The target is ribonuclease H from the Parcubacteria group: MSLKSITIFTDGSSRGNPGPGGWGAVVIVGNKVTEIGGRETHTTNNRMELIGAIKALEQIQDSRNKIQVVTDSGYLVKGMTEWIHNWQKKNWKTADRKQVLNRDLWEELLALSRGKEIVWKQIGGHKGIAGNERCDAIATEFADGKKPELYAGVLENYRIRNILNVS

The starting design is a 74-residue minibinder: MSEDEFYEVEPSYIDKNGKATKIFDSPLEYNPKTGELRAAPGVSEEDLEEAKKELEEARKEGKKIYSYPENLEQ

Co-folded model of the target and the binder:
């Protein structure tokens, strides 16, 4: 059984907090590239960042592949790598017995992550990483109520030539 | 709301392109009556201090700050 490398870029955007928002992701499995995105009319930046990751992980059927999720969202990365442990221990309650914001999406991310090997990589949002820039464009167009043309095909034909550069 | 209650906040400002831009990522709790910020469980003191610095910088730059679910004082 050959394993495929999987790279996911994801980003979220909004026109208010709360307000119209969009999410975008680029999912690369071996030599296949799939762009996805969507809009929500009343949401937050953080919710769009989480939803982008959720939708991208839903594309992944085989749990044995190593997955790298690349995002400029410290919220997503630190949430999944640092804060999640305390949140589960505290039954998702803050110090004043209120629920942790976005618990619904965090629980969905946990379920999708079960049995997968995921490396969460945070990048700088202004570092010129092509996959991040593409996800931002997709997310922003959806937040603006547009329907961007989304690629699905082989990596060889993908117009973003340095898409696999994550540094 | 209770004058002594803290709740988690997600502060942002609207940038020159109309995009909501986060002030900080860490889950901090805010008391709207006192203006006090504190770390949520699991958040380091370093992350709290950084977030306070970023919020102060945004205020000094005159950015109009929005937050969800409750607005911070301007």
């Amino acid at each position: 059984m050959s394993l495929k490398s999987i790279t996911i870029f994801t980003d979220g955007s909004s026109r208010g907090n709360p307000g119209p928002g969009g999410w975008g992701a680029v999912v690369i499995v071996g030599n296949k590239v799939t762009e996805i995105g969507g809009r929500e009319t009343h949401t937050t930046n953080n919710r769009m960042e989480l939803i982008g990751a959720i939708k991208a992980l839903e594309q992944i059927q085989d749990s044995r592949n190593k997955i790298q999720v690349v995002t400029d969202s410290g919220y997503l990365v630190k949430g999944m790598t640092e804060w999640i442990h305390n949140w589960q221990k505290k039954n998702w309650k803050t110090a004043d017995r209120k629920q942790v914001l976005n618990r619904d999406l965090w629980e969905e991310l946990l379920a999708l992550s079960r049995g997968k090997e995921i490396v969460w990589k945070q990048i700088g949002g202004h570092k010129g990483i092509a996959g991040n820039e593409r996800c931002d464009a997709i997310a922003t167009e959806f937040a603006d109520g547009k329907k961007p043309e989304l690629y699905a095909g082989v990596l060889e034909n993908y117009r973003i030539r340095n898409i696999l550069n994550v540094s | 709301m209770s004058e002594d209650e803290f709740y988690e906040v997600e502060p942002s400002y609207i940038d020159k392109n109309g995009k909501a831009t986060k002030i900080f990522d860490s889950p901090l709790e805010y008391n709207p009556k006192t203006g006090e910020l504190r770390a949520a469980p699991g958040v380091s003191e370093e992350d709290l201090e950084e977030a306070k610095k970023e919020l102060e910088e945004a205020r000094k730059e005159g950015k109009k700050i929005y937050s969800y679910p409750e607005n911070l004082e301007q």

Every structure and outcome here is a computational prediction, judged at the interface, and none is a measurement.

Does combining F6W, E10Y, A20P and K22R make the binder less effective? Yes, it is predicted to be far less effective than the starting design, our first reference. In that design, Glu10 hydrogen-bonds to target Asn46 and Asn102, Lys22 forms a salt bridge with target Glu49, and Ala20 pairs backbone to backbone with target Ser14. Proline lacks a backbone NH and could disrupt that pairing, but the variant has no reliable modelled placement to confirm it.

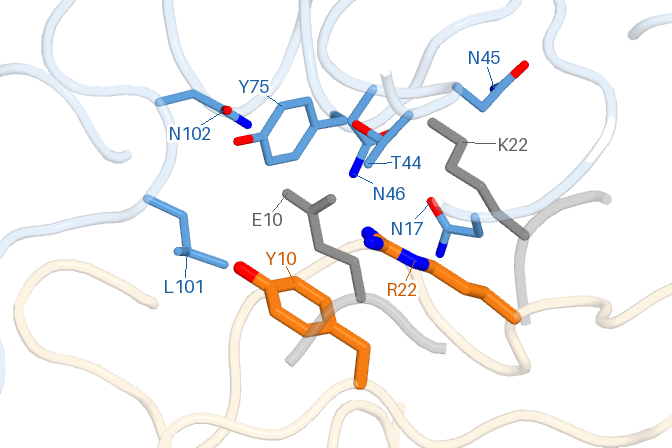
E10Y and K22R near target Asn45, Asn46 and Leu101, with old side chains in gray, new ones in orange and target residues in blue. In every panel, a dashed line is a polar contact in that particular model; the text goes by what most predictions agree on, which may be fewer bonds.

True or false: the F6V variant and the reference bind about equally? False; the variant is predicted to bind worse. Binder Phe6 makes a backbone hydrogen bond to target Asp96, whereas valine rests against Asp96 and bonds to target Lys98. Binder Tyr7 loses Lys98, and Glu10 loses target Leu101 and Asn102. The branched valine may reshape its loop, at a cost that a new contact between binder Pro41 and target Thr94 does not repay.

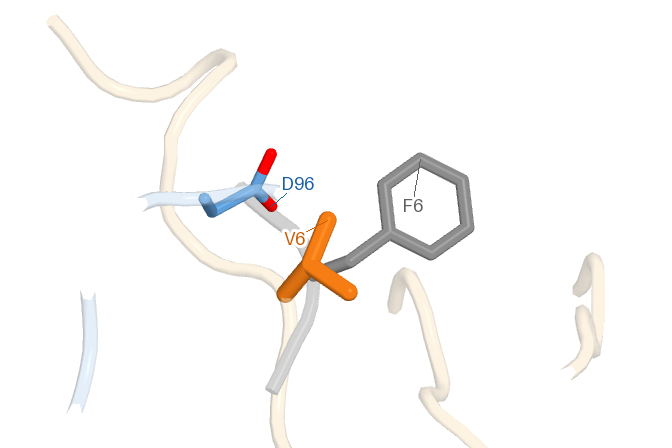
F6V beside target Asp96.

Are E10I, G18N and D25S together a gain, a loss or a wash? A large predicted loss, with no dependable bound arrangement. Isoleucine cannot reproduce Glu10's side-chain hydrogen bonds, and serine offers target Gly74 and Tyr75 less surface than Asp25. Binder Gly18, whose backbone bonds to target Arg15, may also need its flexibility. Any of these could be responsible.

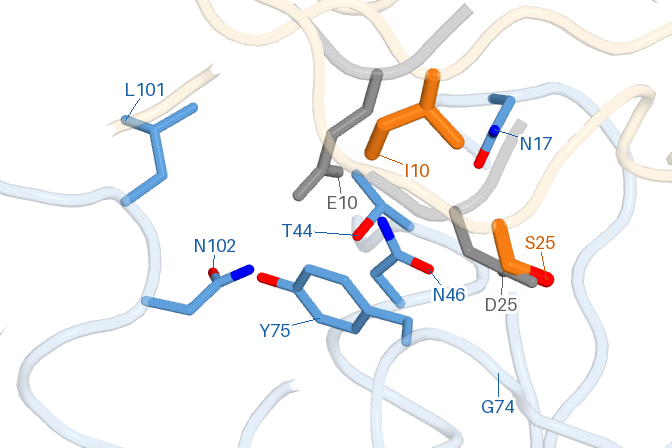
E10I and D25S with target Asn46, Gly74, Tyr75 and Asn102.

Is the variant with E10Y, I14L, K22R and D25E a stronger binder than the reference, or a weaker one? A weaker one, by prediction. Binder Tyr10 lies against target Tyr75 and Leu101 but gives up glutamate's hydrogen bonds, and binder Asp47 loses its salt bridge to target Lys78. These losses seem to outweigh the rest: Arg22 still pairs with target Glu49, Leu14 meets target Gly16, and Glu25 bonds to the backbone of target Gly74 and Tyr75.

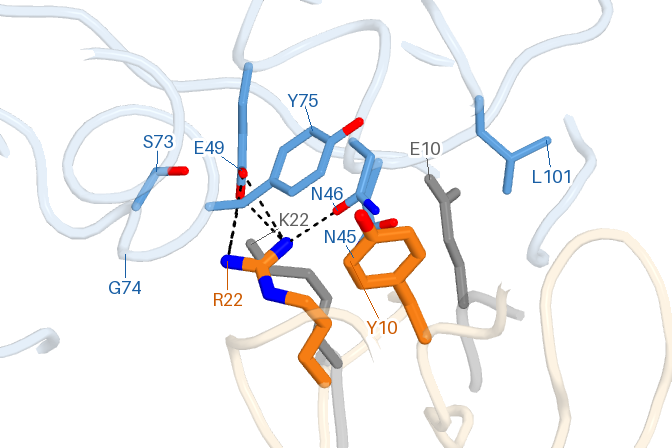
E10Y and K22R among target Asn46, Glu49, Tyr75 and Leu101.

What is the effect of F6Q, A20I and R38E on binding? Strongly negative in the model. Binder Gln6 and Ile20 keep their predecessors' backbone hydrogen bonds, and Ile20 adds contact with target Asn17. Binder Arg38, however, forms a salt bridge with target Asp96 that glutamate cannot. This charge reversal is the likeliest cause, though it is not tested alone, and binder Pro69 also leaves target Leu101.

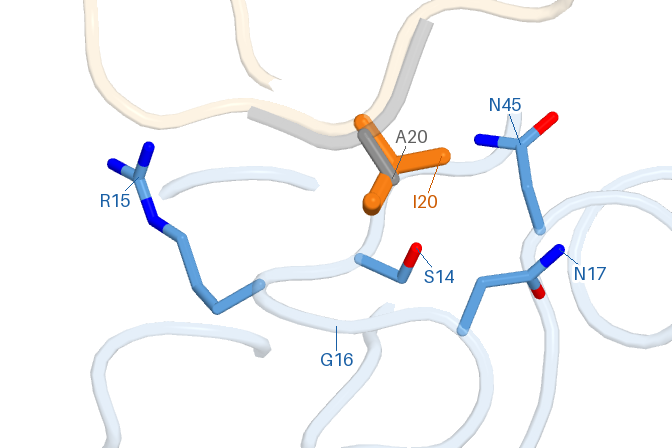
A20I alongside target Ser14, Gly16 and Asn17.

Do S12L, K19T and D25Y render the binder less effective? Yes, the predicted drop is large, and no convincing complex emerges. In the reference, Ser12 only grazes target Asn17, but Lys19 forms a salt bridge with target Asp136, which threonine cannot supply. Tyrosine may also be too bulky for Asp25's place against target Gly74 and Tyr75.

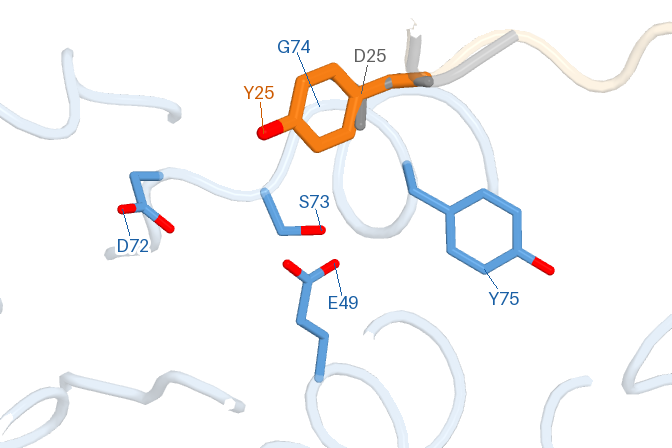
D25Y laid onto the earlier design's pose, near target Glu49, Gly74 and Tyr75.

Is it true that the N71E variant binds about as well as the reference? No; it is predicted to bind better, and it becomes the reference. Neither asparagine nor glutamate at this loop position makes lasting contact with the target. The neighboring binder Glu70 now settles against target Pro18, which suggests an indirect benefit through the loop's position.

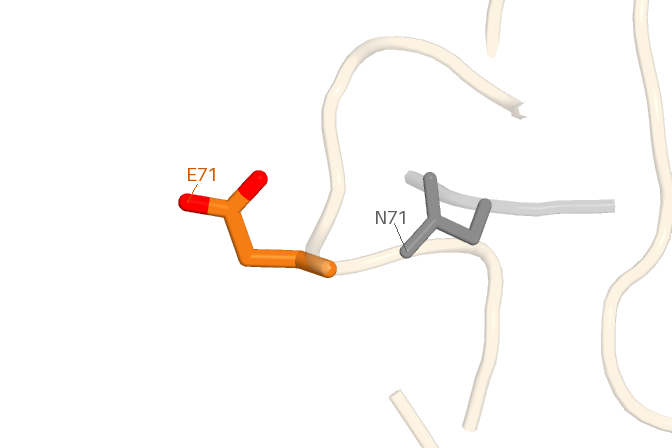
N71E with the old binder laid onto the new pose and no target residue close enough to draw.

Gain, loss or wash for K19R, A20S and S67V? A predicted gain, and all three are carried forward. Binder Arg19 preserves lysine's salt bridge to target Asp136 and hydrogen bond to Thr140. Ser20 keeps the backbone pairing with target Ser14 and adds hydrogen bonding to target Asn45. Val67 gives up a faint contact with target Asn17, while binder Ser26 gains one with target Trp83. A small hydroxyl suits an asparagine neighbor, so A20S is a plausible contributor, although its effect is not isolated.

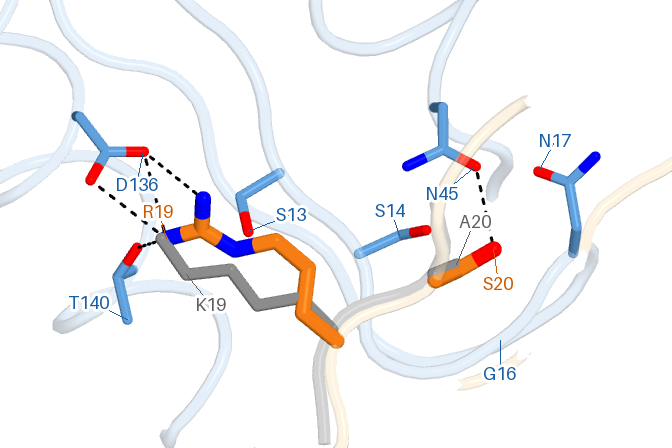
K19R and A20S with target Ser14, Asn45, Asp136 and Thr140.

Which better describes the variant with I14Q, K22T, D25L and G42S, stronger or weaker? Far weaker, as modelled. Short, neutral Thr22 loses lysine's salt bridge to target Glu49 and hydrogen bond to Asn46. Leu25 keeps target Gly74 but loses Tyr75, and binder residues 18 to 20 shed some hydrogen bonds. New contacts, including binder Ser42 against target Trp83, apparently cannot offset the thinner polar network.

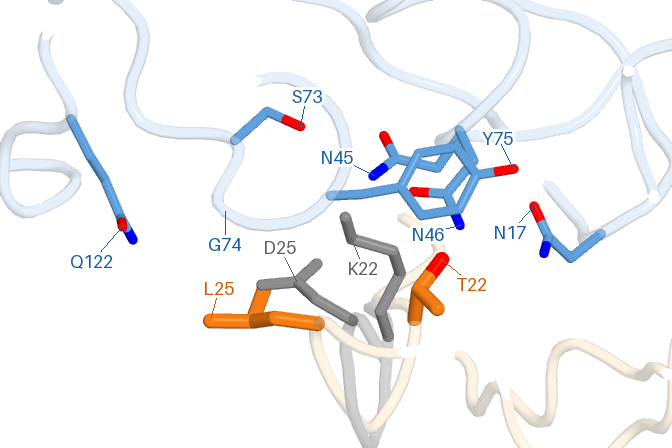
D25L and K22T near target Asn45, Asn46, Gly74 and Tyr75.

What does E8K do to binding? Its predicted effect is strongly negative. Binder Glu8 lies against target Leu101 and hydrogen-bonds to its backbone; with lysine, the binder cannot be placed reliably. A carboxylate accepts hydrogen bonds while lysine's amine donates them, so this site probably needs an acceptor, a negative charge, or both.

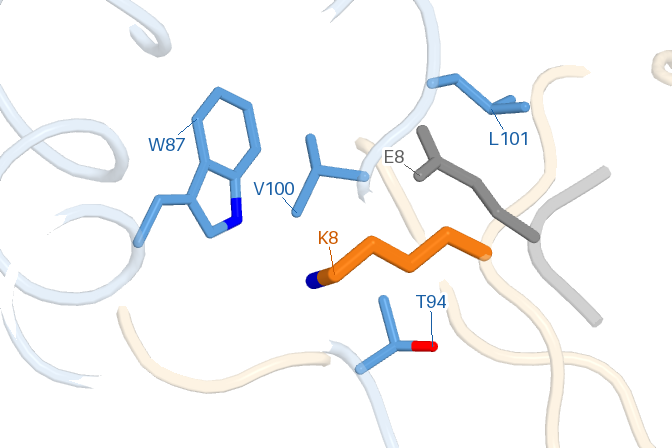
E8K beside target Val100 and Leu101.

Is the binder less effective with E10N, K22L, E29L and V43I? Yes, far less by prediction, and its position on the target becomes uncertain. In the reference, Glu29 just brushes target Thr94 and Ala95, and Val43 touches target Trp83. Glu10 and Lys22 both hydrogen-bond to target Asn46, so replacing them together, and removing the charge that pairs with target Glu49, is the more likely problem.

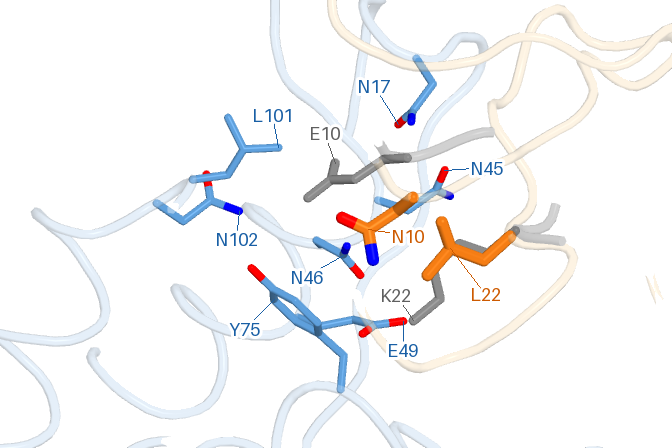
E10N and K22L laid onto the earlier design's pose, around target Asn46, Glu49 and Leu101.

True or false: S26P, P41A, Y66N and E73N leave binding about the same? False; this variant is predicted to bind better and takes over as the reference. Binder Asn66 hydrogen-bonds to the backbone of target Asn17, where tyrosine has no stable contact. Pro26 stays against target Trp83 and may stiffen its loop, and Ser20 fits closer to target Ser14. Ala41 loses a backbone hydrogen bond to target Asn86, and Asn73 remains off the interface. The credit belongs to the set.

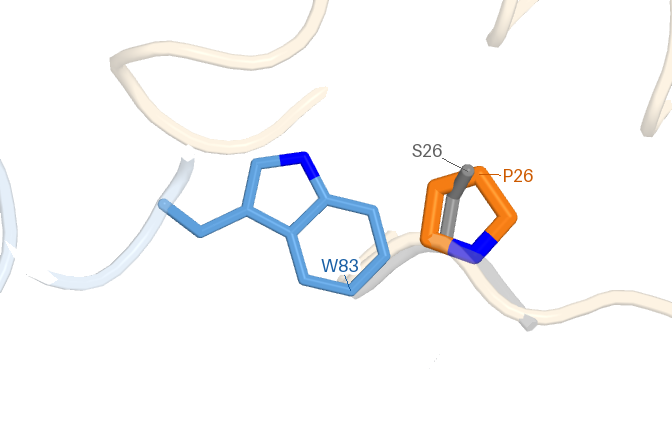
S26P next to target Trp83.

A quick check on V9I: gain, loss or wash? A predicted wash, so Val9 stays. Either side chain only skims target Leu101, and the extra carbon finds no new contact.

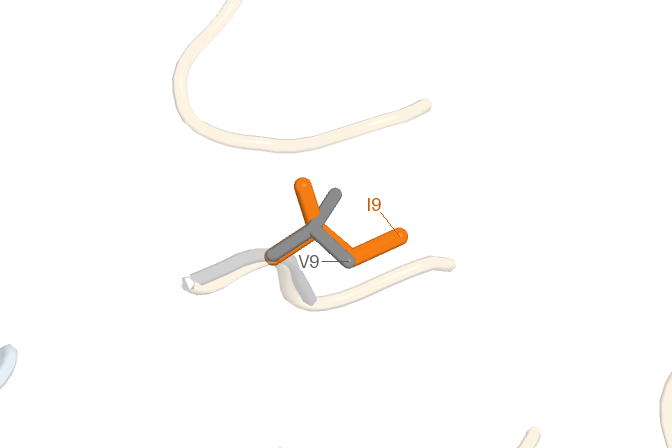
V9I, with no target residue near enough to draw.

Do T21I, K33E and E46K make a stronger binder or a weaker one? Neither; predicted binding is about equal, and the reference stands. Binder positions 33 and 46 make no lasting target contact, which may explain why they tolerate charge reversal. Ile21 loses a marginal touch on target Asn45, and Ser20 eases away from target Ser14, at no evident cost.

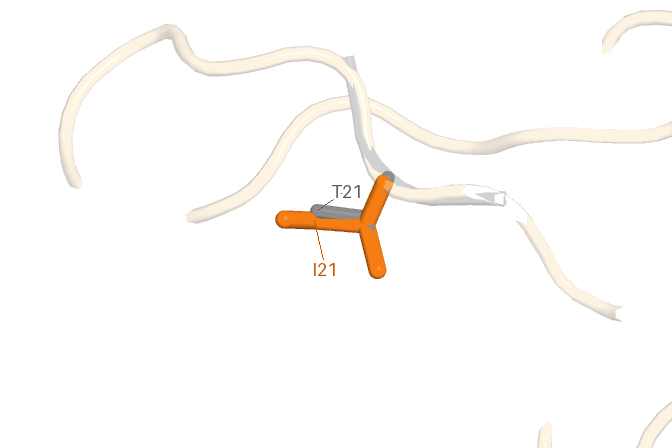
T21I, with no target residue within drawing range.

What is the predicted effect of I23V, E57K and E70P? Neutral, and none is kept. Binder positions 23 and 57 do not engage the target before or after. Pro70 rests on target Pro18 as glutamate does, suggesting that this contact needs no charge.

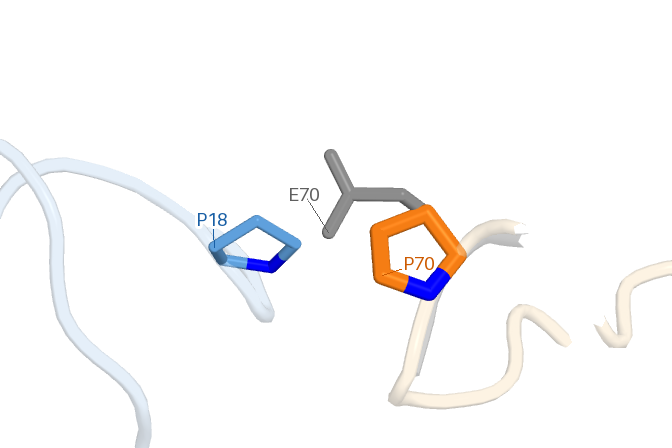
E70P beside target Pro18.

Do R19K, S20P, P26Y and N73E make the binder less effective? Yes, much less in the prediction, with no trustworthy bound structure. Lys19 and Glu73 are tolerated in earlier references, so suspicion falls on the other substitutions. Proline removes Ser20's hydroxyl and backbone NH beside target Asn45 and Ser14, echoing the earlier A20P variant. Tyrosine may also crowd target Trp83 where Pro26 fits.

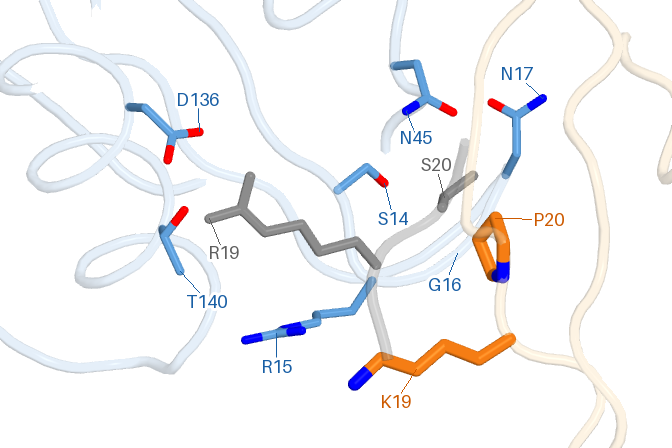
S20P and R19K laid onto the earlier design's pose, near target Ser14, Asn45 and Asp136.

The best design overall carries K19R, A20S, S26P, P41A, Y66N, S67V, N71E and E73N, has a confidently modelled interface, and is predicted to bind far better than the start: MSEDEFYEVEPSYIDKNGRSTKIFDPPLEYNPKTGELRAAAGVSEEDLEEAKKELEEARKEGKKINVYPEELNQ

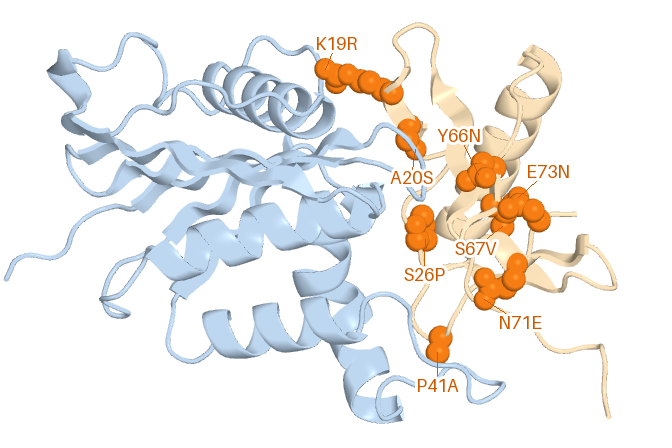
The whole final complex, with the target in pale blue, the binder in pale orange and side chains that differ from the start as orange spheres.

Against this target, the predictions favor a well-matched polar interface. On the binder, that means glutamate at 8 for the backbone of target Leu101, glutamate at 10 for target Asn46 and Asn102, and positive side chains at 19, 22 and 38 for target Asp136, Glu49 and Asp96, respectively. Position 20 needs a backbone free to pair with target Ser14, and serine there also reaches target Asn45.

Around that network, the models favor binder Phe6 over valine, Asp25 against target Gly74 and Tyr75, and prolines at 26 and 27 against target Trp83. Binder Asn66 suits the backbone of target Asn17, while Tyr68 and residue 70 cover target Pro18. The changes to avoid are charge reversal at 8 and, on the less direct evidence of combined substitutions, charge reversal at 38, proline at 20, a neutral residue at 22, and replacement of Glu10 or Asp25.